# Reshaping an antibody interface with a DinI-like protein

The starting design is an antibody Fv whose loops sit across helices, strands and loops of its target, the DinI-like protein Z3305/ECs2939 from prophage CP-933V of Escherichia coli O157:H7. All structures and outcomes here come from model predictions, not experiments.

Starting design: VH: QVQLVQSGAEVKKPGSSVKVSCKASGYTFTNYYMHWVRQAPGQGLEWMGEINPENGNTDYNQRFKGRVTITADESTSTAYMELSSLRSEDTAVYYCARHYNPLRFFPGIWGQGTLVTVSS VL: DIVMTQTPLSLSVTPGQPASISCRSSQSLQESPFFKYLHWYLQKPGQSPQLLIYEISKRASGVPDRFSGSGSGTDFTLKISRVEAEDVGVYYCMQDLQLPYTFGQGTKLEIK

Target: MRVEICIAKEKITKMPNGAVDALKEELTRRISKRYDDVEVIVKATSNDGLSVTRTADKDSAKTFVQETLKDTWESADEWFVR

In silico complex, binder last:
């Protein structure tokens, strides 16, 4: 499963140092509880976006990843502690 | 527990400057942007700007650009807002506010406010 | 600048009755998979503003479930299912889609 997370450039520059890498690690951990061979990629783009590929059940996987992403983003003060 | 403690009230003359401090405790200072918001007596809230305390990068409301300087001192976990060329219209309560979490960039936790009175 | 317009500007409510506050933005607050750009603050008399509802509909920590938020695009609503005396204050909507961040004019809630 490949998960591409596109974050608008203006938002990615607001993220604290190391937060992109920590986000990748936390998402990989959470998604891997349900899916095998998870690769999370974060890109700086003009618009926010989410893409889930390399899975047999794209609709179900995308829904799970969207919910996981929202929960992960909301809880950043719990998993991003430096 | 997270706290933002601001400096005391000030009385200033027109044409002078004021520098308000905001001391943070209970969290990693550099993980969170600091906002500054003001409120004139009987009026609404006006966003003035923000700073990334890690690198000193700022964004300002253009209505204040040229008069507002926002800084942060990582070693003391303290943010500052300086407003120059004061006018009577600058009489307001000035708030610092930390953004909600490292990835939620809107104001979440607020200081107690600092009254700045500009009078001749 | 995105202009945030609240209605009503003042609201007087009998305790136990519902209240509804509208917020309209001058342009769409388009959401993304990660962000929603409309938030609500309450400023109780003599206090600093406090976060009430974030990202349209999520209650901040410690906020009672009688508060709810909804809306999309340019139209947003804060509802209080049963107003209590402690709900008195000024309610502000706020957008963080683009700089400068802007607040609505405020809605003063009073007990009748």
């Amino acid at each position: 499963m490949r998960v591409e997370i596109c974050i608008a450039k203006e938002k990615i520059t607001k993220m604290p140092n190391g937060a992109v890498d920590a986000l990748k690690e936390e998402l990989t951990r959470r998604i891997s509880k349900r899916y095998d061979d998870v690769e999370v990629i974060v890109k700086a783009t003009s618009n926010d976006g989410l893409s889930v590929t390399r899975t047999a059940d794209k609709d179900s996987a995308k829904t799970f990843v969207q919910e996981t992403l929202k929960d992960t983003w909301e809880s950043a003060d719990e998993w991003f502690v430096r | 527990q997270v706290q933002l403690v601001q400096s005391g009230a000030e009385v200033k003359k027109p044409g002078s400057s004021v520098k308000v401090s905001c001391k943070a405790s209970g969290y990693t200072f550099t993980n969170y942007y600091m906002h500054w918001v003001r409120q004139a007596p009987g009026q609404g809230l006006e966003w003035m700007g923000e700073i990334n305390p890690e690198n000193g990068n700022t964004d300002y409301n253009q209505r204040f650009k040229g008069r507002v300087t926002i800084t942060a001192d990582e070693s003391t976990s303290t943010a500052y807002m300086e407003l120059s060329s004061l006018r009577s219209e600058d009489t307001a309560v000035y708030y610092c506010a930390r953004h909600y979490n490292p990835l939620r960039f809107f104001p979440g936790i607020w200081g107690q406010g600092t009254l700045v009175t500009v009078s001749s | 600048d995105i202009v945030m317009t609240q209605t009503p500007l003042s609201l007087s409510v009998t305790p136990g009755q519902p209240a509804s506050i509208s917020c309209r933005s001058s342009q769409s607050l388009q959401e993304s998979p990660f962000f929603k750009y409309l938030h609500w603050y309450l400023q109780k008399p003599g206090q600093s503003p406090q976060l009430l509802i974030y990202e349209i509909s999520k209650r901040a920590s410690g906020v009672p479930d009688r508060f709810s938020g909804s809306g999309s695009g340019t139209d947003f609503t804060l509802k209080i299912s049963r107003v209590e005396a402690e709900d008195v204050g000024v309610y502000y909507c706020m957008q963080d889609l683009q700089l400068p961040y802007t607040f609505g004019q405020g809605t003063k809630l009073e007990i009748k």

H: and L: mark the binder's heavy and light chains, and unprefixed residues are the target's. Numbering is sequential along each chain.

CDR-H3 lies against Met15, Trp73, Ala76 and Trp79, while CDR-L1 covers Ile7, Asp48, Leu69 and Trp73. Polar contacts reach Lys11, Lys14, Glu74 and Arg82. Each design is built on and compared with the best so far, called the working design.

## H:Thr30Gln, H:Leu103Phe and L:Leu97Gln

The H:Thr30 backbone hydrogen-bonds to Arg82, H:Leu103 nestles among Met15, Trp73, Ala76 and Trp79, and L:Leu97 has no lasting contact. What follows from glutamine, phenylalanine and glutamine, respectively?

The predicted effect is neutral, so the swaps are dropped. H:Phe103 additionally reaches Ala19 and Leu23, while H:Gln30 loses the bond and L:Gln97 grazes Glu10. The hydrophobic pocket seems roomy enough for a ring.

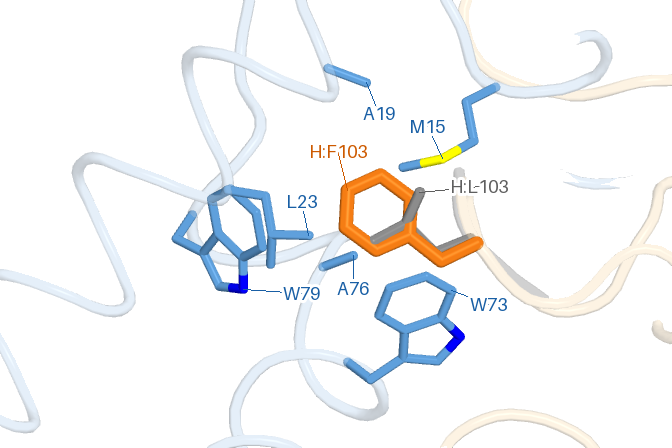
H:Leu103Phe, with the old side chain gray, the new one orange, and target residues including Met15, Trp73 and Trp79 blue. Here and below, any dashes link polar atoms that lie close in one sampled model; the description keeps to bonds found in a majority of the models.

## L:Phe34Val

L:Phe34 touches Ile5, Cys6, Ile7, Asp48, Leu69 and Trp73. How does valine fare there?

The modelled interface deteriorates sharply, and phenylalanine stays. Valine meets only Gln66, Leu69 and Lys70, probably because it is too short to bridge strand and helix.

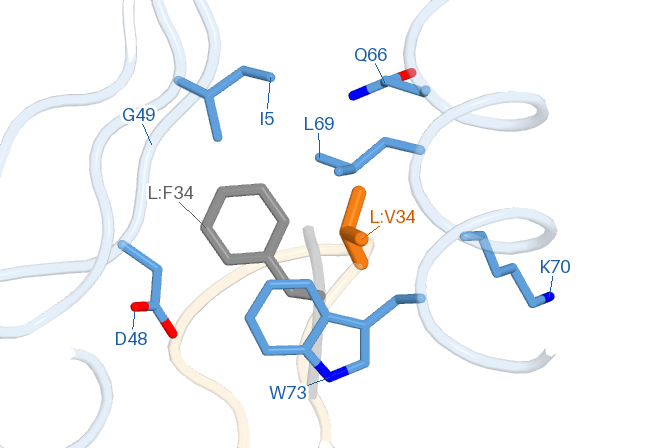
L:Phe34Val with Ile5, Asp48, Leu69 and Trp73.

## H:Tyr33Phe, H:Asn101Gly and L:Ser32Thr

H:Tyr33 rests against Lys14, H:Asn101 touches Asp77 and bonds to the Trp73 and Glu74 backbones, and L:Ser32 bonds to Asp48. What do phenylalanine, glycine and threonine change?

The prediction hardly moves, and none is kept. Phenylalanine and threonine preserve their contacts, whereas glycine loses them. A new salt bridge from H:Arg104 to Glu74 may compensate.

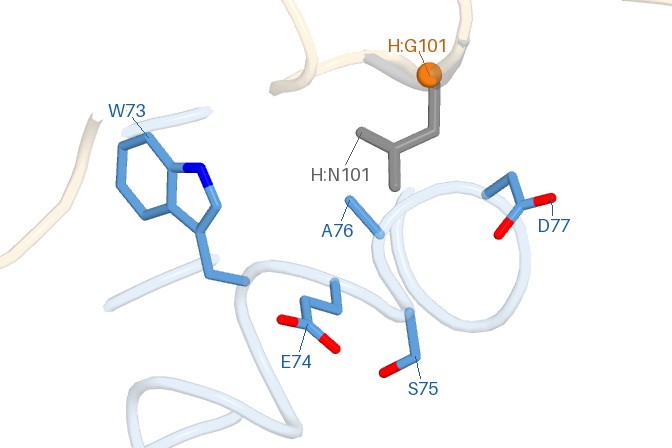
H:Asn101Gly with Trp73, Glu74 and Asp77.

## L:Tyr37Trp

L:Tyr37 lies against Lys11. What does tryptophan do in its place?

It brings a predicted loss and is discarded. The Lys11 contact survives, but heavy-chain contacts with Phe80 and the Asn17 backbone disappear, suggesting that the bulkier ring shifts the fit.

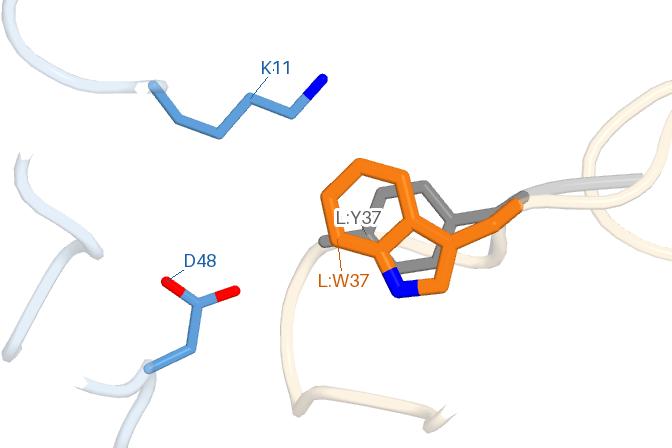
L:Tyr37Trp with Lys11 and Asp48.

## L:Tyr37Leu

What if leucine replaces that same tyrosine beside Lys11?

The predicted effect is again negative, so tyrosine remains. Leucine only brushes Lys11, although L:Asp96 gains a salt bridge to it. Tyrosine's size and polar tip may suit this lysine better than either alternative.

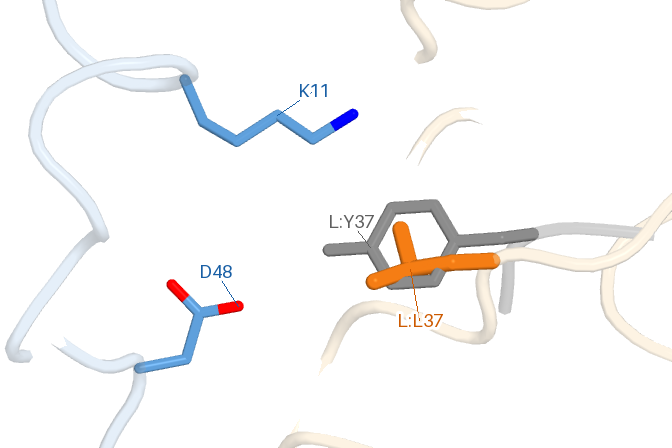
L:Tyr37Leu with Lys11 and Asp48.

## L:Phe35Tyr

L:Phe35 contacts Lys11, Asp48 and Trp73. What comes of adding a hydroxyl?

The modelled interface improves, and this becomes the working design. Tyrosine keeps Lys11 and Trp73 but leaves Asp48, while L:Tyr37 gains a hydrogen bond to Lys11 and H:Phe105 reaches Trp73. A polar-tipped ring may settle better among these charged neighbours.

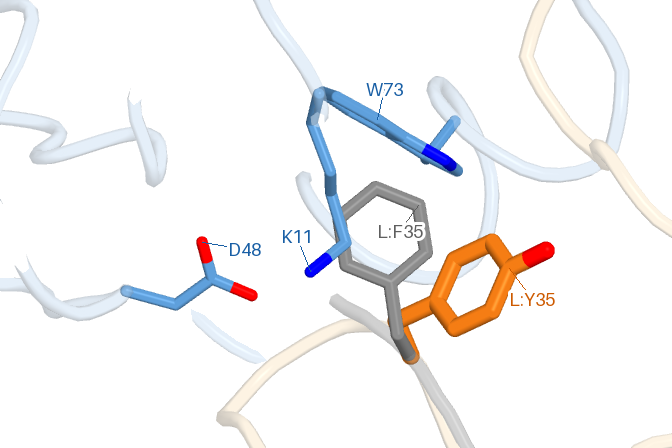
L:Phe35Tyr with Lys11, Asp48 and Trp73.

## L:Gln30Arg

L:Gln30 skims Asn47. How does the longer arginine compare?

There is no clear predicted change, and glutamine stays. Arginine hydrogen-bonds to Asn47, but a peripheral bond may offer little over contact with water.

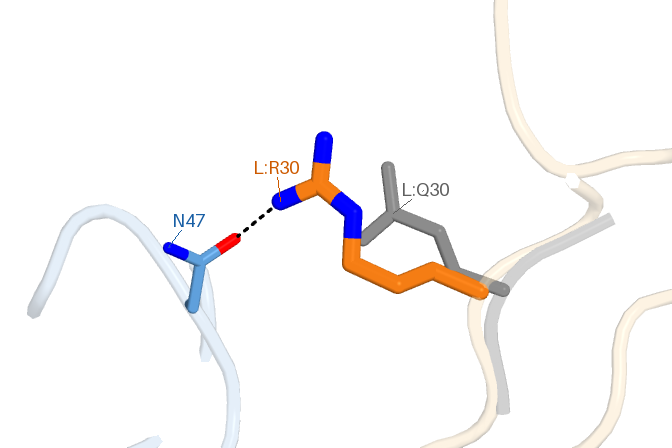
L:Gln30Arg with Asn47.

## L:Lys58Asn

L:Lys58 forms a salt bridge with Glu74. What happens with uncharged asparagine?

The modelled interface holds level, and the swap is set aside. Asparagine scarcely reaches Glu74, but H:Arg104 now pairs with that glutamate, plausibly replacing the lysine.

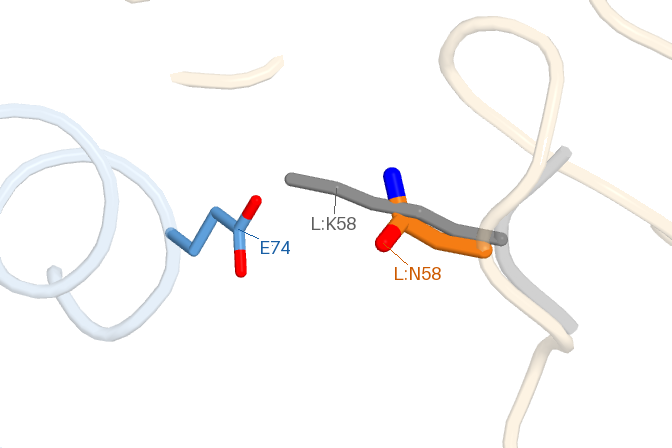
L:Lys58Asn with Glu74.

## L:Tyr101Phe

L:Tyr101 hydrogen-bonds to Lys14. What does removing its hydroxyl do?

The predicted effect is negligible, leaving the working design unchanged. Phenylalanine loses the bond, which perhaps matters little because H:Glu50 also partners Lys14.

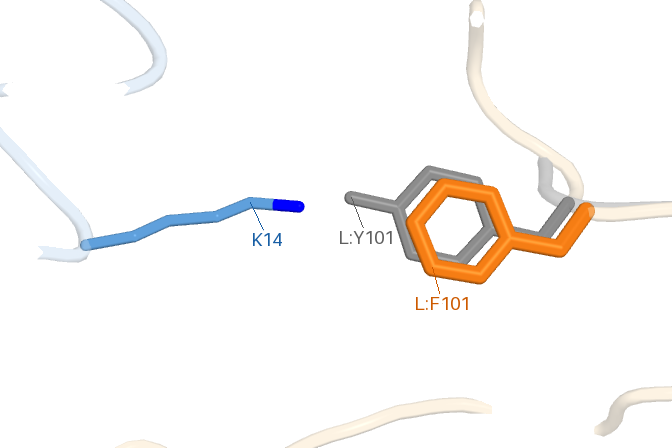
L:Tyr101Phe with Lys14.

## H:His99Asp, H:Arg104Ser and L:Lys58Asn

H:His99 has no stable target contact, H:Arg104 leans on Trp73 and Glu74, and L:Lys58 pairs with Glu74. How do aspartate, serine and asparagine fare together?

They give a slight predicted gain, and all are carried forward. L:Asn58 hydrogen-bonds to Glu74, while neither new heavy-chain residue holds the target. These contacts do not explain the gain, and no single swap can be credited.

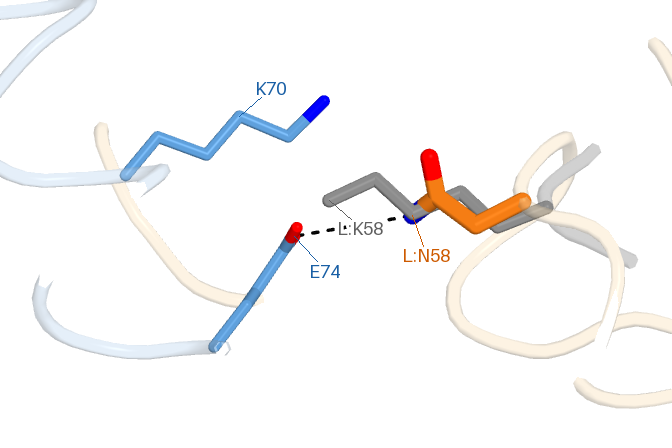
L:Lys58Asn with Lys70 and Glu74.

## L:Tyr35Phe

L:Tyr35 now touches only Trp73. What does phenylalanine do in this setting?

A large predicted loss follows, so tyrosine is retained. Phenylalanine contacts Ile7, Lys11, Asp48 and Trp73, yet L:Pro33 leaves Gly49, Leu50 and Gln66. The hydroxyl may help position the loop; in both comparisons, the disfavored phenylalanine lies against charged Asp48.

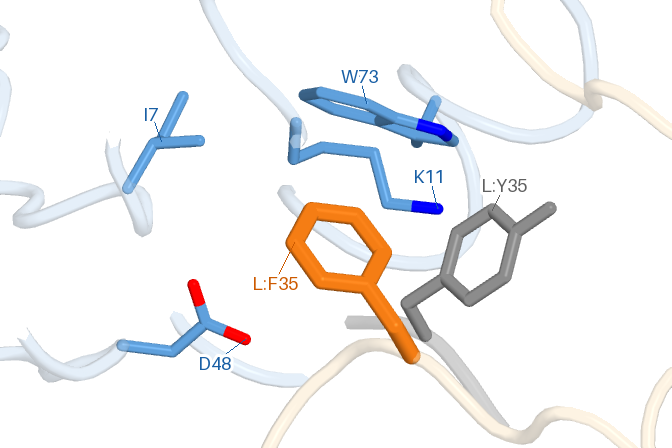
L:Tyr35Phe with Ile7, Lys11, Asp48 and Trp73.

## H:Asp99His

H:Asp99 makes no persistent target contact. Does restoring histidine matter?

The prediction is essentially unchanged, and aspartate stays. Histidine also lacks a target partner, which suggests that aspartate is not essential to the earlier gain.

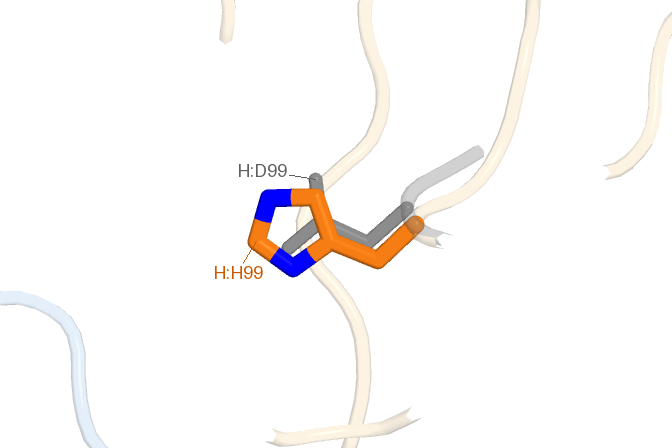
H:Asp99His, with no target residue near enough to draw.

## L:Tyr54Lys

Framework residue L:Tyr54 rests against Glu74. What does lysine do there?

Neither gain nor loss is predicted, and the swap is dropped. Lysine only grazes Glu74 and forms no salt bridge, so opposite charge alone seems insufficient.

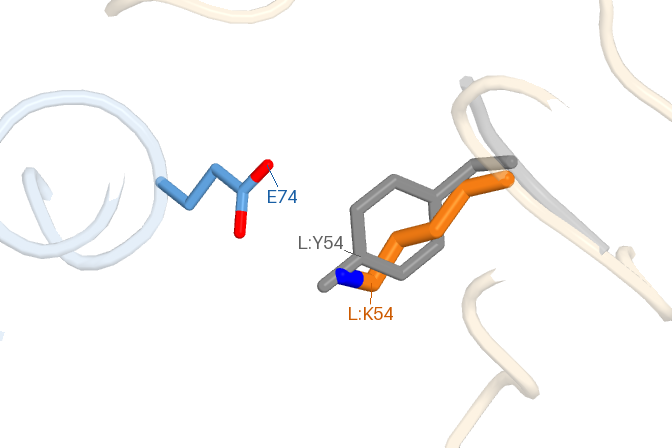
L:Tyr54Lys with Glu74.

## H:Thr30Asp

H:Thr30 bonds to Arg82 through its backbone. What does a negative side chain change?

The modelled interface is about as good, and threonine remains. Aspartate keeps the bond without adding a salt bridge; the side chain probably contributes little here.

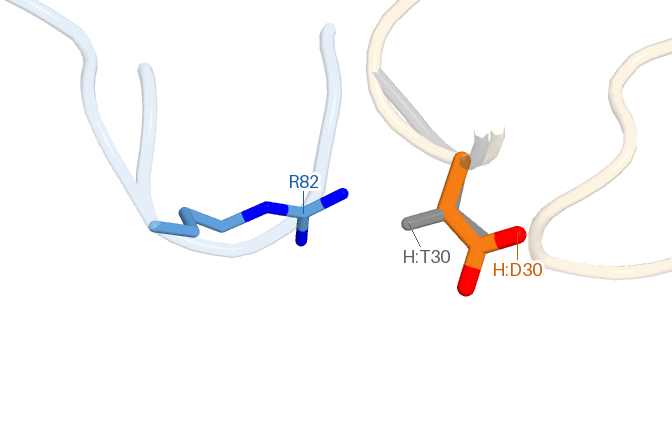
H:Thr30Asp with Arg82.

## H:Phe105Tyr, L:Ser32Arg and L:Phe34Tyr

H:Phe105 contacts Lys11, Lys14 and Met15, L:Ser32 bonds to Asp48, and L:Phe34 touches Ile7, Lys11, Asp48, Leu69 and Trp73. What results from tyrosines at both rings and arginine at the serine?

The predicted effect is strongly negative, and all are rejected. L:Arg32 forms salt bridges with Glu10 and Asp48, and L:Tyr34 bonds to Asp48 and the Ala8 backbone. However, H:Tyr105 loses Met15, and heavy-chain bonds to Arg82 are lost or rearranged. Burying polar groups may cost more than the new bonds return, though the swaps cannot be judged separately.

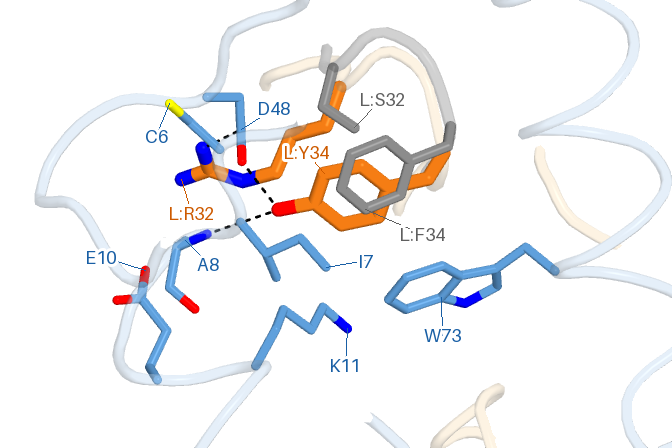
L:Phe34Tyr and L:Ser32Arg with Ala8, Glu10, Asp48 and Trp73.

## H:Tyr100His

H:Tyr100 sits in CDR-H3 without consistently touching the target. How does histidine fare?

The modelled interface improves slightly, and the swap joins the working design. Histidine gains no target partner, so the contacts leave this unexplained.

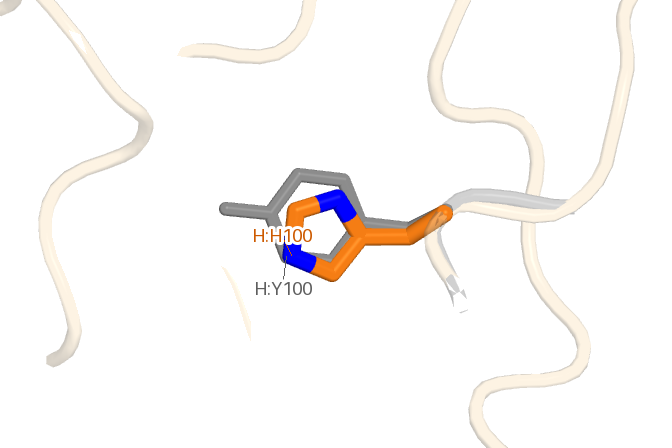
H:Tyr100His, with no target residue near enough to draw.

## H:Pro102Thr, L:Gln30Tyr and L:Pro33Ser

H:Pro102 meets Ala76, Asp77 and Phe80, L:Gln30 now bonds to Asn47, and L:Pro33 covers Asp48, Gly49, Leu50 and Gln66. What do threonine, tyrosine and serine bring?

The net predicted effect is neutral, and none is adopted. H:Thr102 hydrogen-bonds to Asp77 and reaches Pro16, while L:Tyr30 disengages and L:Ser33 merely skims Leu69 and Lys70. Heavy-chain gains may offset light-chain losses.

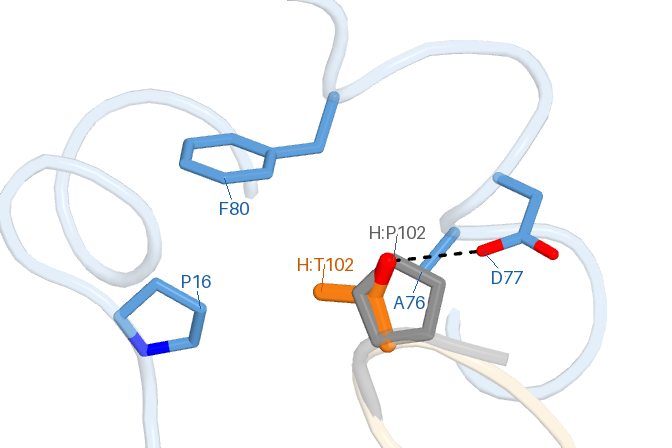
H:Pro102Thr with Pro16, Ala76, Asp77 and Phe80.

## L:Pro33Tyr

What if tyrosine alone replaces L:Pro33 against Asp48, Gly49, Leu50 and Gln66?

The modelled interface deteriorates, so proline stays. Tyrosine keeps all these contacts except Asp48, but CDR-H1 loses hydrogen bonds to Arg82. The larger ring may tilt the binder.

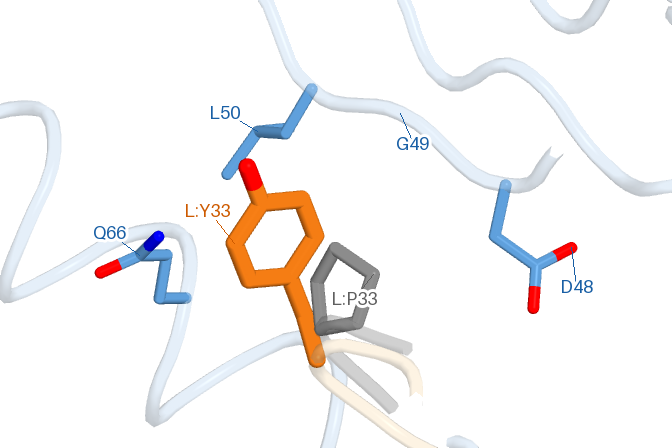
L:Pro33Tyr with Asp48, Gly49, Leu50 and Gln66.

## The resulting design

The best design carries L:Phe35Tyr, L:Lys58Asn, H:His99Asp, H:Tyr100His and H:Arg104Ser. It shows a large predicted gain over the start, with a confidently modelled interface.

Its sequence: VH: QVQLVQSGAEVKKPGSSVKVSCKASGYTFTNYYMHWVRQAPGQGLEWMGEINPENGNTDYNQRFKGRVTITADESTSTAYMELSSLRSEDTAVYYCARDHNPLSFFPGIWGQGTLVTVSS VL: DIVMTQTPLSLSVTPGQPASISCRSSQSLQESPFYKYLHWYLQKPGQSPQLLIYEISNRASGVPDRFSGSGSGTDFTLKISRVEAEDVGVYYCMQDLQLPYTFGQGTKLEIK

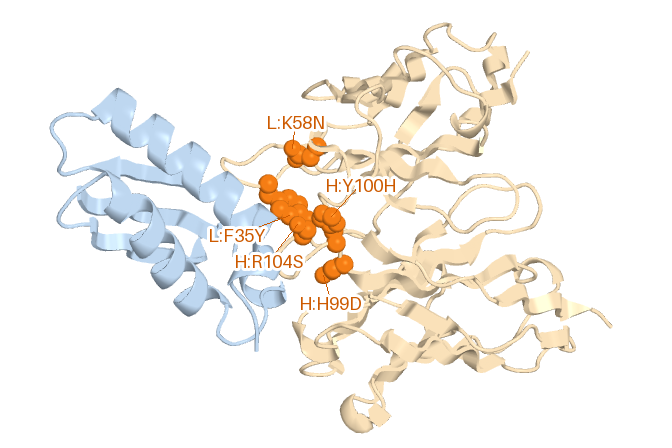
The whole final complex, with the target pale blue, the binder pale orange and the changed side chains as orange spheres.

## What this target wants

The predictions favor a closely fitted CDR-L1: compact L:Pro33 by Gly49 and Leu50, aromatic L:Phe34 between Ile7 and the Trp73 helix, L:Tyr35 against Trp73, and L:Tyr37 beside Lys11. Tyrosine over phenylalanine at L:35 is the best-supported gain, since it holds in both directions.

The favored designs also keep hydrophobic H:Leu103 by Met15 and Trp79, H:Phe105 against Lys11 and Lys14, and acidic H:Glu50 and H:Glu54 opposite Lys14 and Arg82, though these glutamates are never varied. Histidine at H:100 is slightly preferred to tyrosine.

The predictions disfavor shrinking L:34 to valine, putting bulky tyrosine at L:33, placing tryptophan or leucine at L:37, and combining arginine at L:32 with tyrosines at L:34 and H:105. Extra charges near Asn47, Glu74 or Arg82 offer little expected benefit.